Editing a minibinder against a cytidyltransferase-like domain-containing protein

The target was a cytidyltransferase-like domain-containing protein, or possibly one domain of it, with this sequence: MPDFPADETEKIIMKLVMAFGTFDLLHPGHINFLRQAKKYGGLIVVIARDKTVRQVKGKLPRHTEKQRLTAVLGLNLADRAVLGSLKDKYAAIRKYRPGIIVLGYDQKYFTDQLKNFNLKIIRLKAYKPNKYKTSILKLK

The starting design was a 76-residue minibinder: MSEVEKLFEEFEKEEEELFKISEKEFEKKFDEYFDKMYELGVVFYDEDDFLVFNEKYQGRVAAFGAFFYFVYLLLR

In silico complex, binder last:
Amino acid sequence: MPDFPADETEKIIMKLVMAFGTFDLLHPGHINFLRQAKKYGGLIVVIARDKTVRQVKGKLPRHTEKQRLTAVLGLNLADRAVLGSLKDKYAAIRKYRPGIIVLGYDQKYFTDQLKNFNLKIIRLKAYKPNKYKTSILKLK
Amino acid sequence: MSEVEKLFEEFEKEEEELFKISEKEFEKKFDEYFDKMYELGVVFYDEDDFLVFNEKYQGRVAAFGAFFYFVYLLLR
């Protein structure tokens, strides 16, 4: 665990950012999404489990969850990457207690109870073909 | 030399040959290396059943992941 300066309250509230996704067949859109997320603080990436993807999308990803997790680590953008929970989709939030969650433009799964946590939610725009900056960098 | 260091040295020696095999064979090699990482404690399930990497080896794991991603792009 990183060591926070004990005498600075602002360091205790340093932004820890969490992003969720399948991240199958990594492409520049995924990379851009994670780069944008990293700008908000220390980045934890939660990789969807194979079973979860099958339940939500009706088919398995091309790569296994272990392969997808390892590939995301290979981008060297995330400070941590973990597989999501099969039983409790909010387990990563309770464990890591992020101050900020970033979502892709079209992410609908998992969002219904996020407001019950004391955290900020930011939706990022997709990269290619949606090549434009979002005003999210002004988040207060 | 530790068993973890021997594992990653073995991987590094195989890199050129891994470009020459089929996608299916490459994915099988990935699984074999991942299993060895798990056996050696490089990756493990923590108390909350999250799959995590031993921070001591995170750079090595990231390099392994970067290679897998890069080879997959070339084999597509």

The site took in a target helix carrying Lys66, Gln67, Thr70 and Leu73, a strand from Arg80 to Leu83 with the loop after it, and a second helix carrying Ala91, Ala92 and Lys95. The binder faced it with its second and third helices and a pair of strands. All structures and binding effects here were computed, not measured. Each trial was made on, and compared with, the best design so far, called the incumbent.

Trial 1 made L51I in the binder's second strand, where Leu51 lay against target Leu69 and Leu83. With this variant adopted, the binder was predicted to bind far more loosely, and the starting design remained the incumbent. No reliable pose emerged, so there were no new contacts to explain the loss.

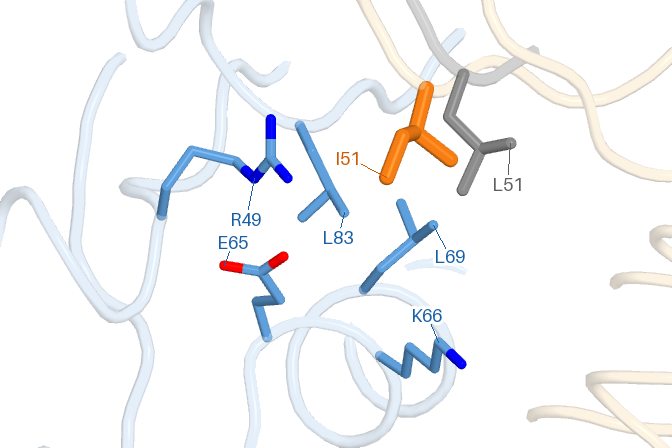
L51I near target Arg49, Leu69 and Leu83, with the old side chain in gray, the new one in orange and target residues in blue. In every panel, a dashed line is a polar contact in that particular model; the description keeps to bonds found in a majority of the models.

Trial 2 made F50M on the same strand, where Phe50 rested on target Val82, Ala91, Ala92 and Lys95. Introducing it greatly raised the predicted affinity, and the variant became the incumbent. Met50 kept the alanines and the lysine but exchanged Val82 for Gly84 and Ser85. Nearby, the backbone of binder Asp48 gained a hydrogen bond to target Ser85, and binder Asp49 gained a backbone hydrogen bond and a salt bridge to target Arg49. A slender, flexible side chain probably fitted better than a rigid ring, letting its neighbours settle against the target.

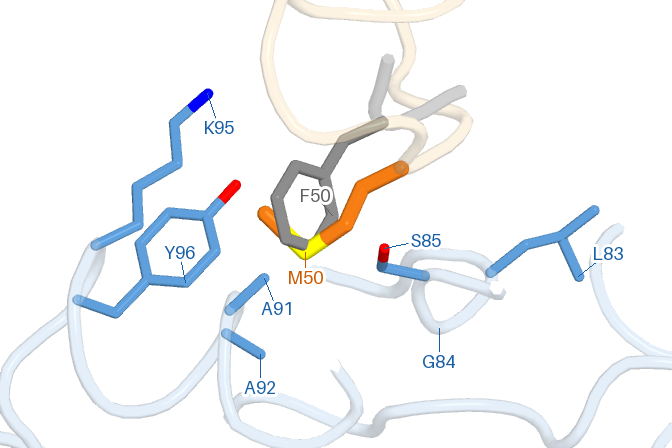
F50M beside target Gly84, Ser85, Ala91, Ala92 and Lys95.

Trial 3 made L51I on the new incumbent, whose Leu51 packed against target Leu83 and was hydrogen-bonded to it backbone to backbone. The predicted consequence was weakened binding, and the edit was dropped. Ile51 kept both interactions, and the binder even added contacts elsewhere, including a salt bridge from its Asp35 to target Lys66. The contacts did not account for the result.

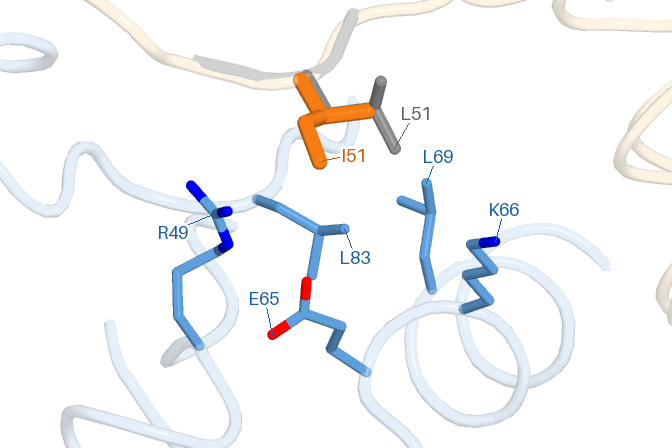
L51I among target Arg49, Lys66, Leu69 and Leu83.

Trial 4 made M50W, replacing the methionine that lay along target Gly84, Ser85, Ala91, Ala92 and Lys95. The resulting binder was predicted to hold the target much more loosely, so Met50 stayed. The variant could not be placed on the target with confidence. Tryptophan is bulkier than phenylalanine and similarly rigid, which supported the inference that this spot accommodated large rings poorly.

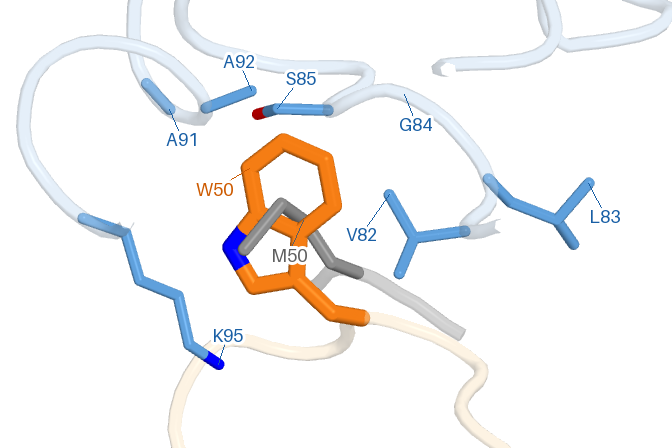
M50W near target Val82, Gly84, Ser85, Ala91, Ala92 and Lys95.

Trial 5 made A62G in the binder's third helix, where Ala62 only grazed target Leu73 and Gly74. Introducing it raised the predicted affinity, and it was carried forward. Gly62 touched those residues just as lightly, but binder Phe34 now packed on target Thr70 and binder Glu55 on target Arg80, while binder Phe68 left target Gln67. Glycine usually costs a helix some stability, but removing the methyl group may have let the surfaces seat a little differently.

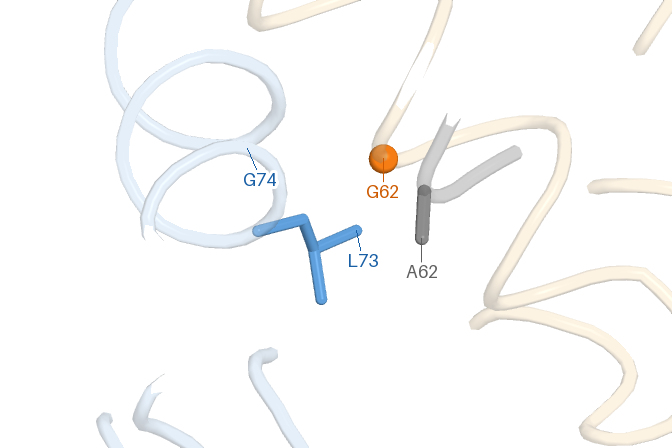
A62G opposite target Leu73 and Gly74.

Trial 6 made L75Y in the same helix, where binder Leu75 had no lasting contact with the target. The computed consequence was preserved binding, and the incumbent stood. Tyr75 made no lasting contact either, so the larger side chain presumably had nothing to act on.

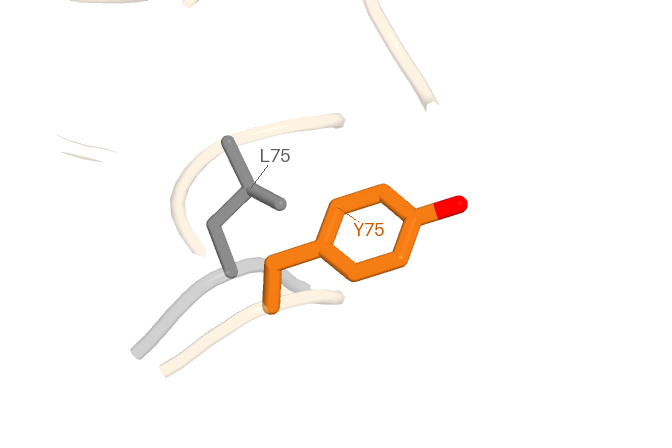
L75Y, with no target residue near enough to be drawn.

Trial 7 made F64K, also in the third helix, where Phe64 leaned on target Thr70. With this variant adopted, the binder was predicted to bind more loosely, and Phe64 was retained. Lys64 found no steady partner, and binder Phe34 also came away from Thr70. A charged, flexible chain was probably a poor substitute for a ring covering the threonine's methyl group.

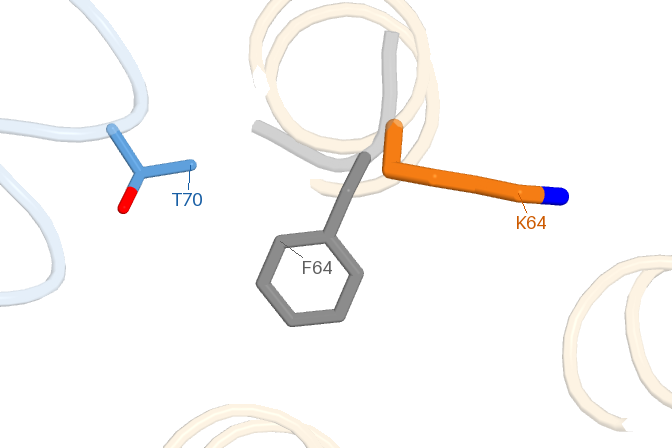
F64K next to target Thr70.

Trial 8 made E23Y+D46E+L51I+R76D. In the incumbent, Glu23 had no steady partner, Asp46 formed a salt bridge with target Lys95, Leu51 paired with target Leu83, and Arg76 brushed target Leu25. Introducing the set sharply lowered the predicted affinity, and it was discarded. Tyr23 grazed target Arg62 and His63, Glu46 kept the bridge to Lys95, Ile51 kept its pairing, and Asp76 formed a bridge to Arg62. Binder Asp49 lost its bridge to target Arg49 but gained contact with target Ser85. L51I had been unfavorable alone and may have contributed, but the loss could not be assigned to one edit.

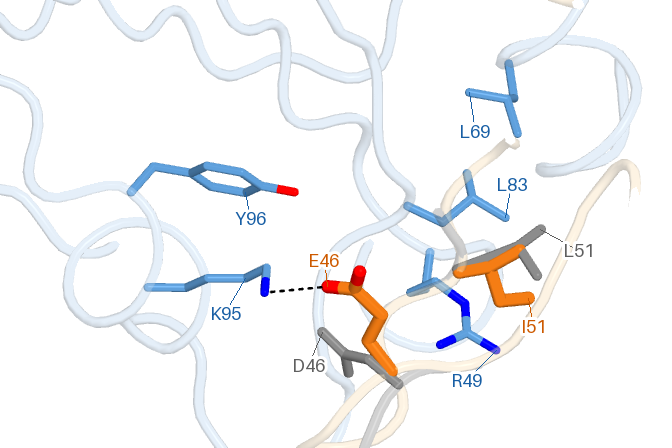
L51I and D46E with target Arg49, Leu69, Leu83, Lys95 and Tyr96.

Trial 9 made F30H in the binder's second helix, where Phe30 lay across target Lys66, Gln67 and Thr70. The predicted consequence was essentially unchanged binding, and the incumbent was kept. His30 preserved that packing and added a hydrogen bond to Thr70, while binder Asp31 and Asp35 engaged Gln67 and Lys66. However, binder Phe34 left Thr70, and binder Ala66 and Tyr69 each gave up an interaction. A polar ring seemed to suit this partly polar surface, with gains and losses roughly cancelling.

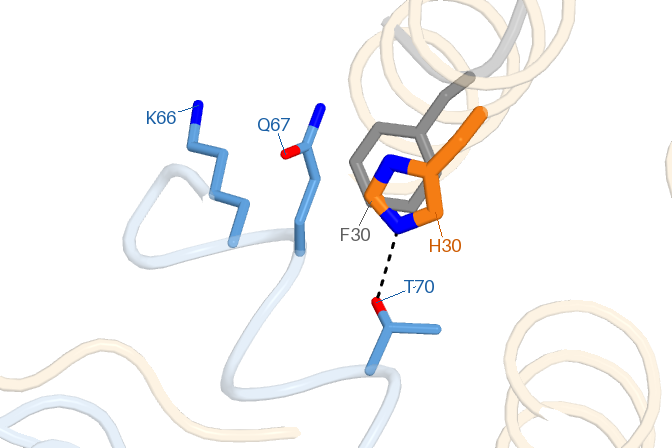
F30H against target Lys66, Gln67 and Thr70.

Trial 10 made Y72F in the third helix, where Tyr72 both packed on and hydrogen-bonded to target Gln67. The variant was predicted to bind about as before and was not taken up. Lacking the hydroxyl, Phe72 lost the hydrogen bond and rested on target His63 instead. That bond was apparently dispensable, at least while the ring had another surface to lie on.

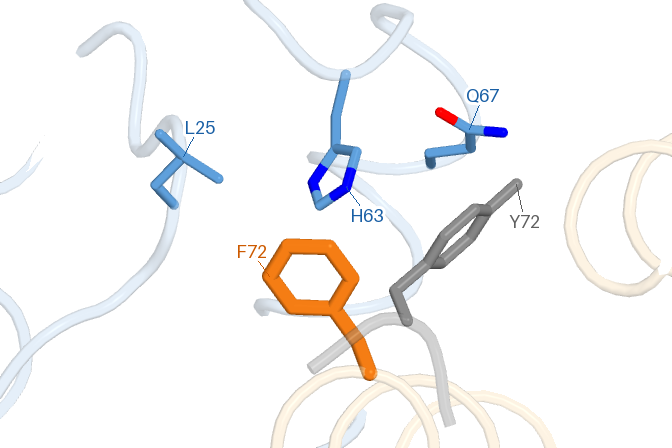
Y72F near target Leu25, His63 and Gln67.

Trial 11 made R76E at the binder's C-terminus, where Arg76 made only glancing contact with target Leu25. Introducing it left the predicted affinity about level, so Arg76 remained. Glu76 did form a salt bridge with target Arg62. An ion pair at a mobile chain end competes with water, which may explain why it earned so little.

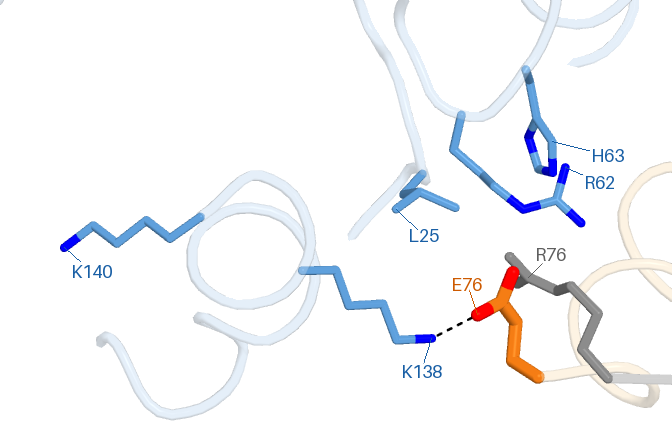
R76E near target Leu25, Arg62 and His63.

Trial 12 made D49E in the second strand. Binder Asp49 had a backbone hydrogen bond and a salt bridge to target Arg49, bonded to the backbone of target Leu86, and packed on target Lys87. The computed consequence was preserved binding, with no change of incumbent. Glu49 kept the backbone bond to Arg49 and the packing on Lys87 but lost the other interactions, while binder Phe53 gained contact with target Arg80. The exact reach of the carboxylate therefore seemed to matter little.

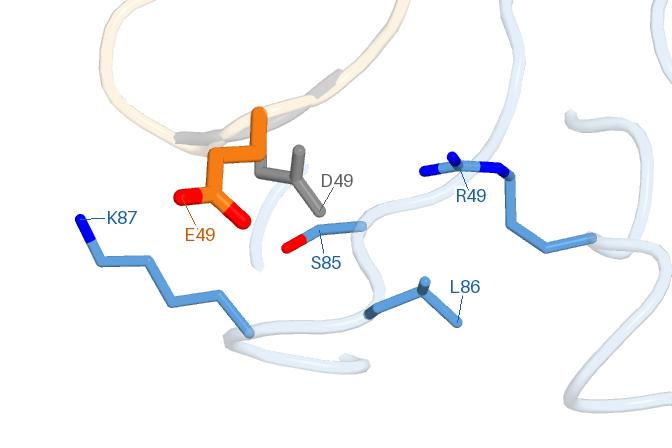
D49E among target Arg49, Ser85, Leu86 and Lys87.

Trial 13 made F30L+Y45M+F53H+F64K. Binder Phe30 covered target Lys66, Gln67 and Thr70, while binder Tyr45 skimmed target Arg49 and Lys66. Binder Phe53 sat on target Leu73, and binder Phe64 on target Thr70. With these edits adopted, the binder was predicted to bind far more loosely, and none was kept. The pose shifted: Leu30 left Lys66 and reached target Ala71, Met45 had no steady contact, His53 stayed on Leu73, and Lys64 only grazed target Gly74. Binder Phe34 also left Thr70. Stripping rings from around that threonine plausibly hurt, as F64K had alone, though the shares of the edits could not be separated.

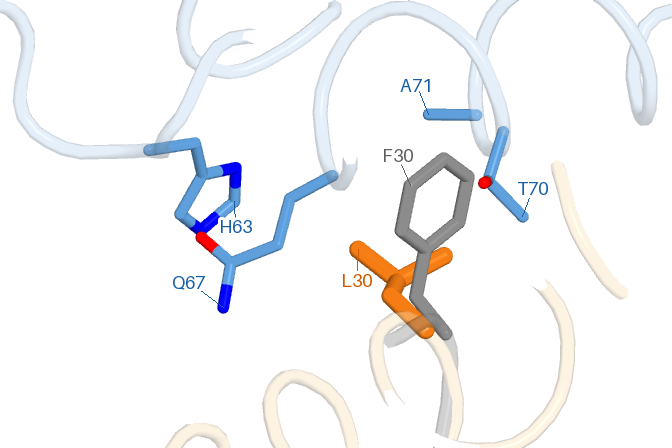
F30L near target His63, Gln67, Thr70 and Ala71, with the old binder laid onto the new pose.

Trial 14 made F30H+F53V+Q58I+L73V. Binder Phe30 and Phe53 had the contacts just described, binder Gln58 hydrogen-bonded to the backbone of target Asp79, and the binder's own Leu73 had no steady target partner. Introducing the set raised the predicted affinity, and this design became the incumbent. His30 kept the ring's packing and again bonded to target Thr70, and binder Glu27 and Asp31 gained hydrogen bonds to target Gln67. Val53 and Ile58 touched the target only lightly, around its Leu73, and Val73 made no steady contact. Binder Val52 and Tyr69 lost some interactions. The polar network around Gln67 may have helped, but F30H alone had been neutral, so the credit belonged to the combination.

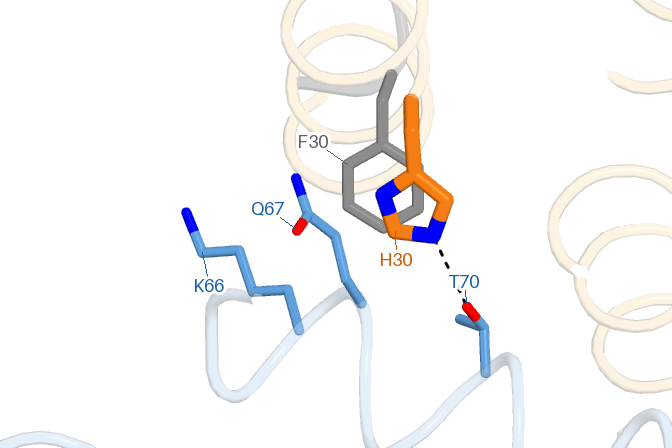
F30H beside target Lys66, Gln67 and Thr70.

Trial 15 made D35E+M50F+V52I+F68R. Binder Asp35 formed a salt bridge with target Lys66, and binder Met50 lay between target Ser85 and the helix bearing Ala91. Binder Val52 brushed target Val82 and Tyr96, and binder Phe68 packed on target His63 and Gln67. The predicted consequence was weakened binding, and the incumbent held. Glu35 lost the bridge, Phe50 touched the same residues as methionine had, Ile52 packed on Val82, and Arg68 added a hydrogen bond to His63. Binder Glu27, His30 and Asp31 each lost an interaction with Lys66 or Gln67. Those losses and the ring at position 50 were both plausible causes.

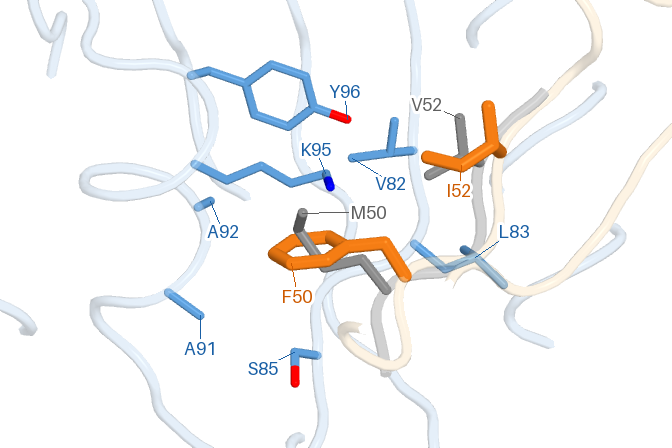
M50F and V52I with target Val82, Ser85, Ala91, Ala92, Lys95 and Tyr96.

Trial 16 made L51I on this incumbent, where Leu51 still packed on target Leu83 and paired with its backbone. The variant was predicted to bind about as tightly as before, and Leu51 stayed. Ile51 kept both interactions and also reached target Arg49, while binder Asp31 gained packing on target Lys66. The same edit had been costly in earlier designs, so its effect appeared to depend on the surrounding sequence, in a way the contacts left unexplained.

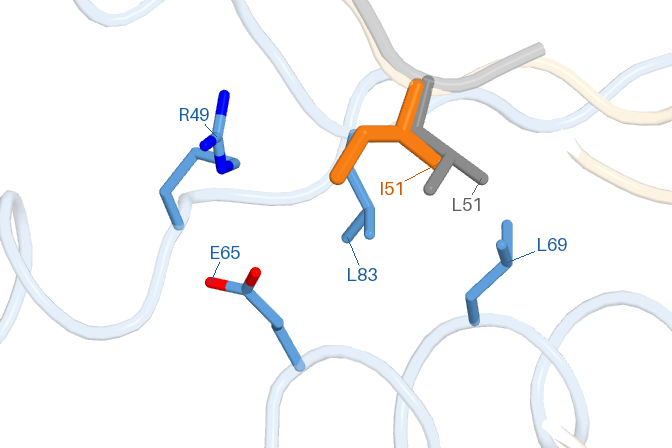
L51I near target Arg49, Glu65, Leu69 and Leu83.

Trial 17 made M50F+V53F+E55K+V61I. Binder Met50 occupied its usual place, and binder Val53 grazed target Leu69, Leu73 and Ala81. Binder Glu55 packed and formed a salt bridge with target Arg80, and binder Val61 rested on target Leu73. Introducing the set greatly lowered the predicted affinity, and it was set aside. Phe50 exchanged target Gly84 and Ser85 for Val82, and binder Asp48 lost its bond to Ser85, echoing the starting design. Phe53 and Ile61 both packed on Leu73, while Lys55 had no steady partner. The returning ring and a positive charge near Arg80 were likely liabilities, though neither was isolated here.

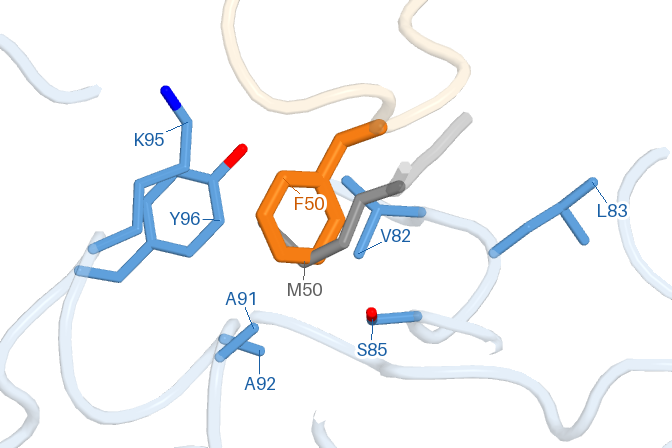
M50F among target Val82, Ser85, Ala91, Ala92 and Lys95.

The best design overall came from trial 14 and carried F30H+F50M+F53V+Q58I+A62G+L73V. Its modelled interface was confident, and it was predicted to bind far better than the start.

Its sequence was: MSEVEKLFEEFEKEEEELFKISEKEFEKKHDEYFDKMYELGVVFYDEDDMLVVNEKYIGRVGAFGAFFYFVYVLLR

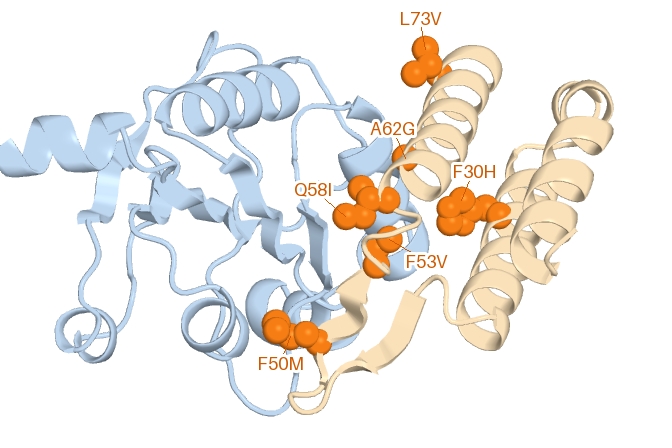
The final complex, with the target in pale blue, the binder in pale orange and side chains that differ from the start as orange spheres.

The predictions favored a binder that gripped both the target's strand and its Thr70 helix. Along the strand and the following loop, the clearest preference was for flexible methionine at binder position 50 over phenylalanine or tryptophan. Beside it, binder residues 48, 49 and 51 supplied backbone hydrogen bonds to target Ser85, Arg49 and Leu83. Leucine was the safer choice at 51, since isoleucine was at best neutral.

Against the helix, the predictions favored phenylalanine over lysine at binder position 64, a phenylalanine or histidine ring at 30, and glycine over alanine at 62. Binder Phe34 completed the packing around target Thr70, and binder Val61 covered target Leu73. Valine at binder positions 53 and 73 and isoleucine at 58 were supported only as a group with His30.

The best design also set acidic side chains against the target's positive charges, with Glu23 and Glu27 at Arg62, Asp35 at Lys66, Asp46 at Lys95, Asp49 at Arg49 and Glu55 at Arg80. Individual salt bridges did not reliably change predicted binding, however, and single edits at binder positions 49, 72, 75 and 76 made little difference. What the predictions argued against was a bulky ring at 50, giving up the aromatic cover on target Thr70 and, more tentatively, a positive charge facing target Arg80.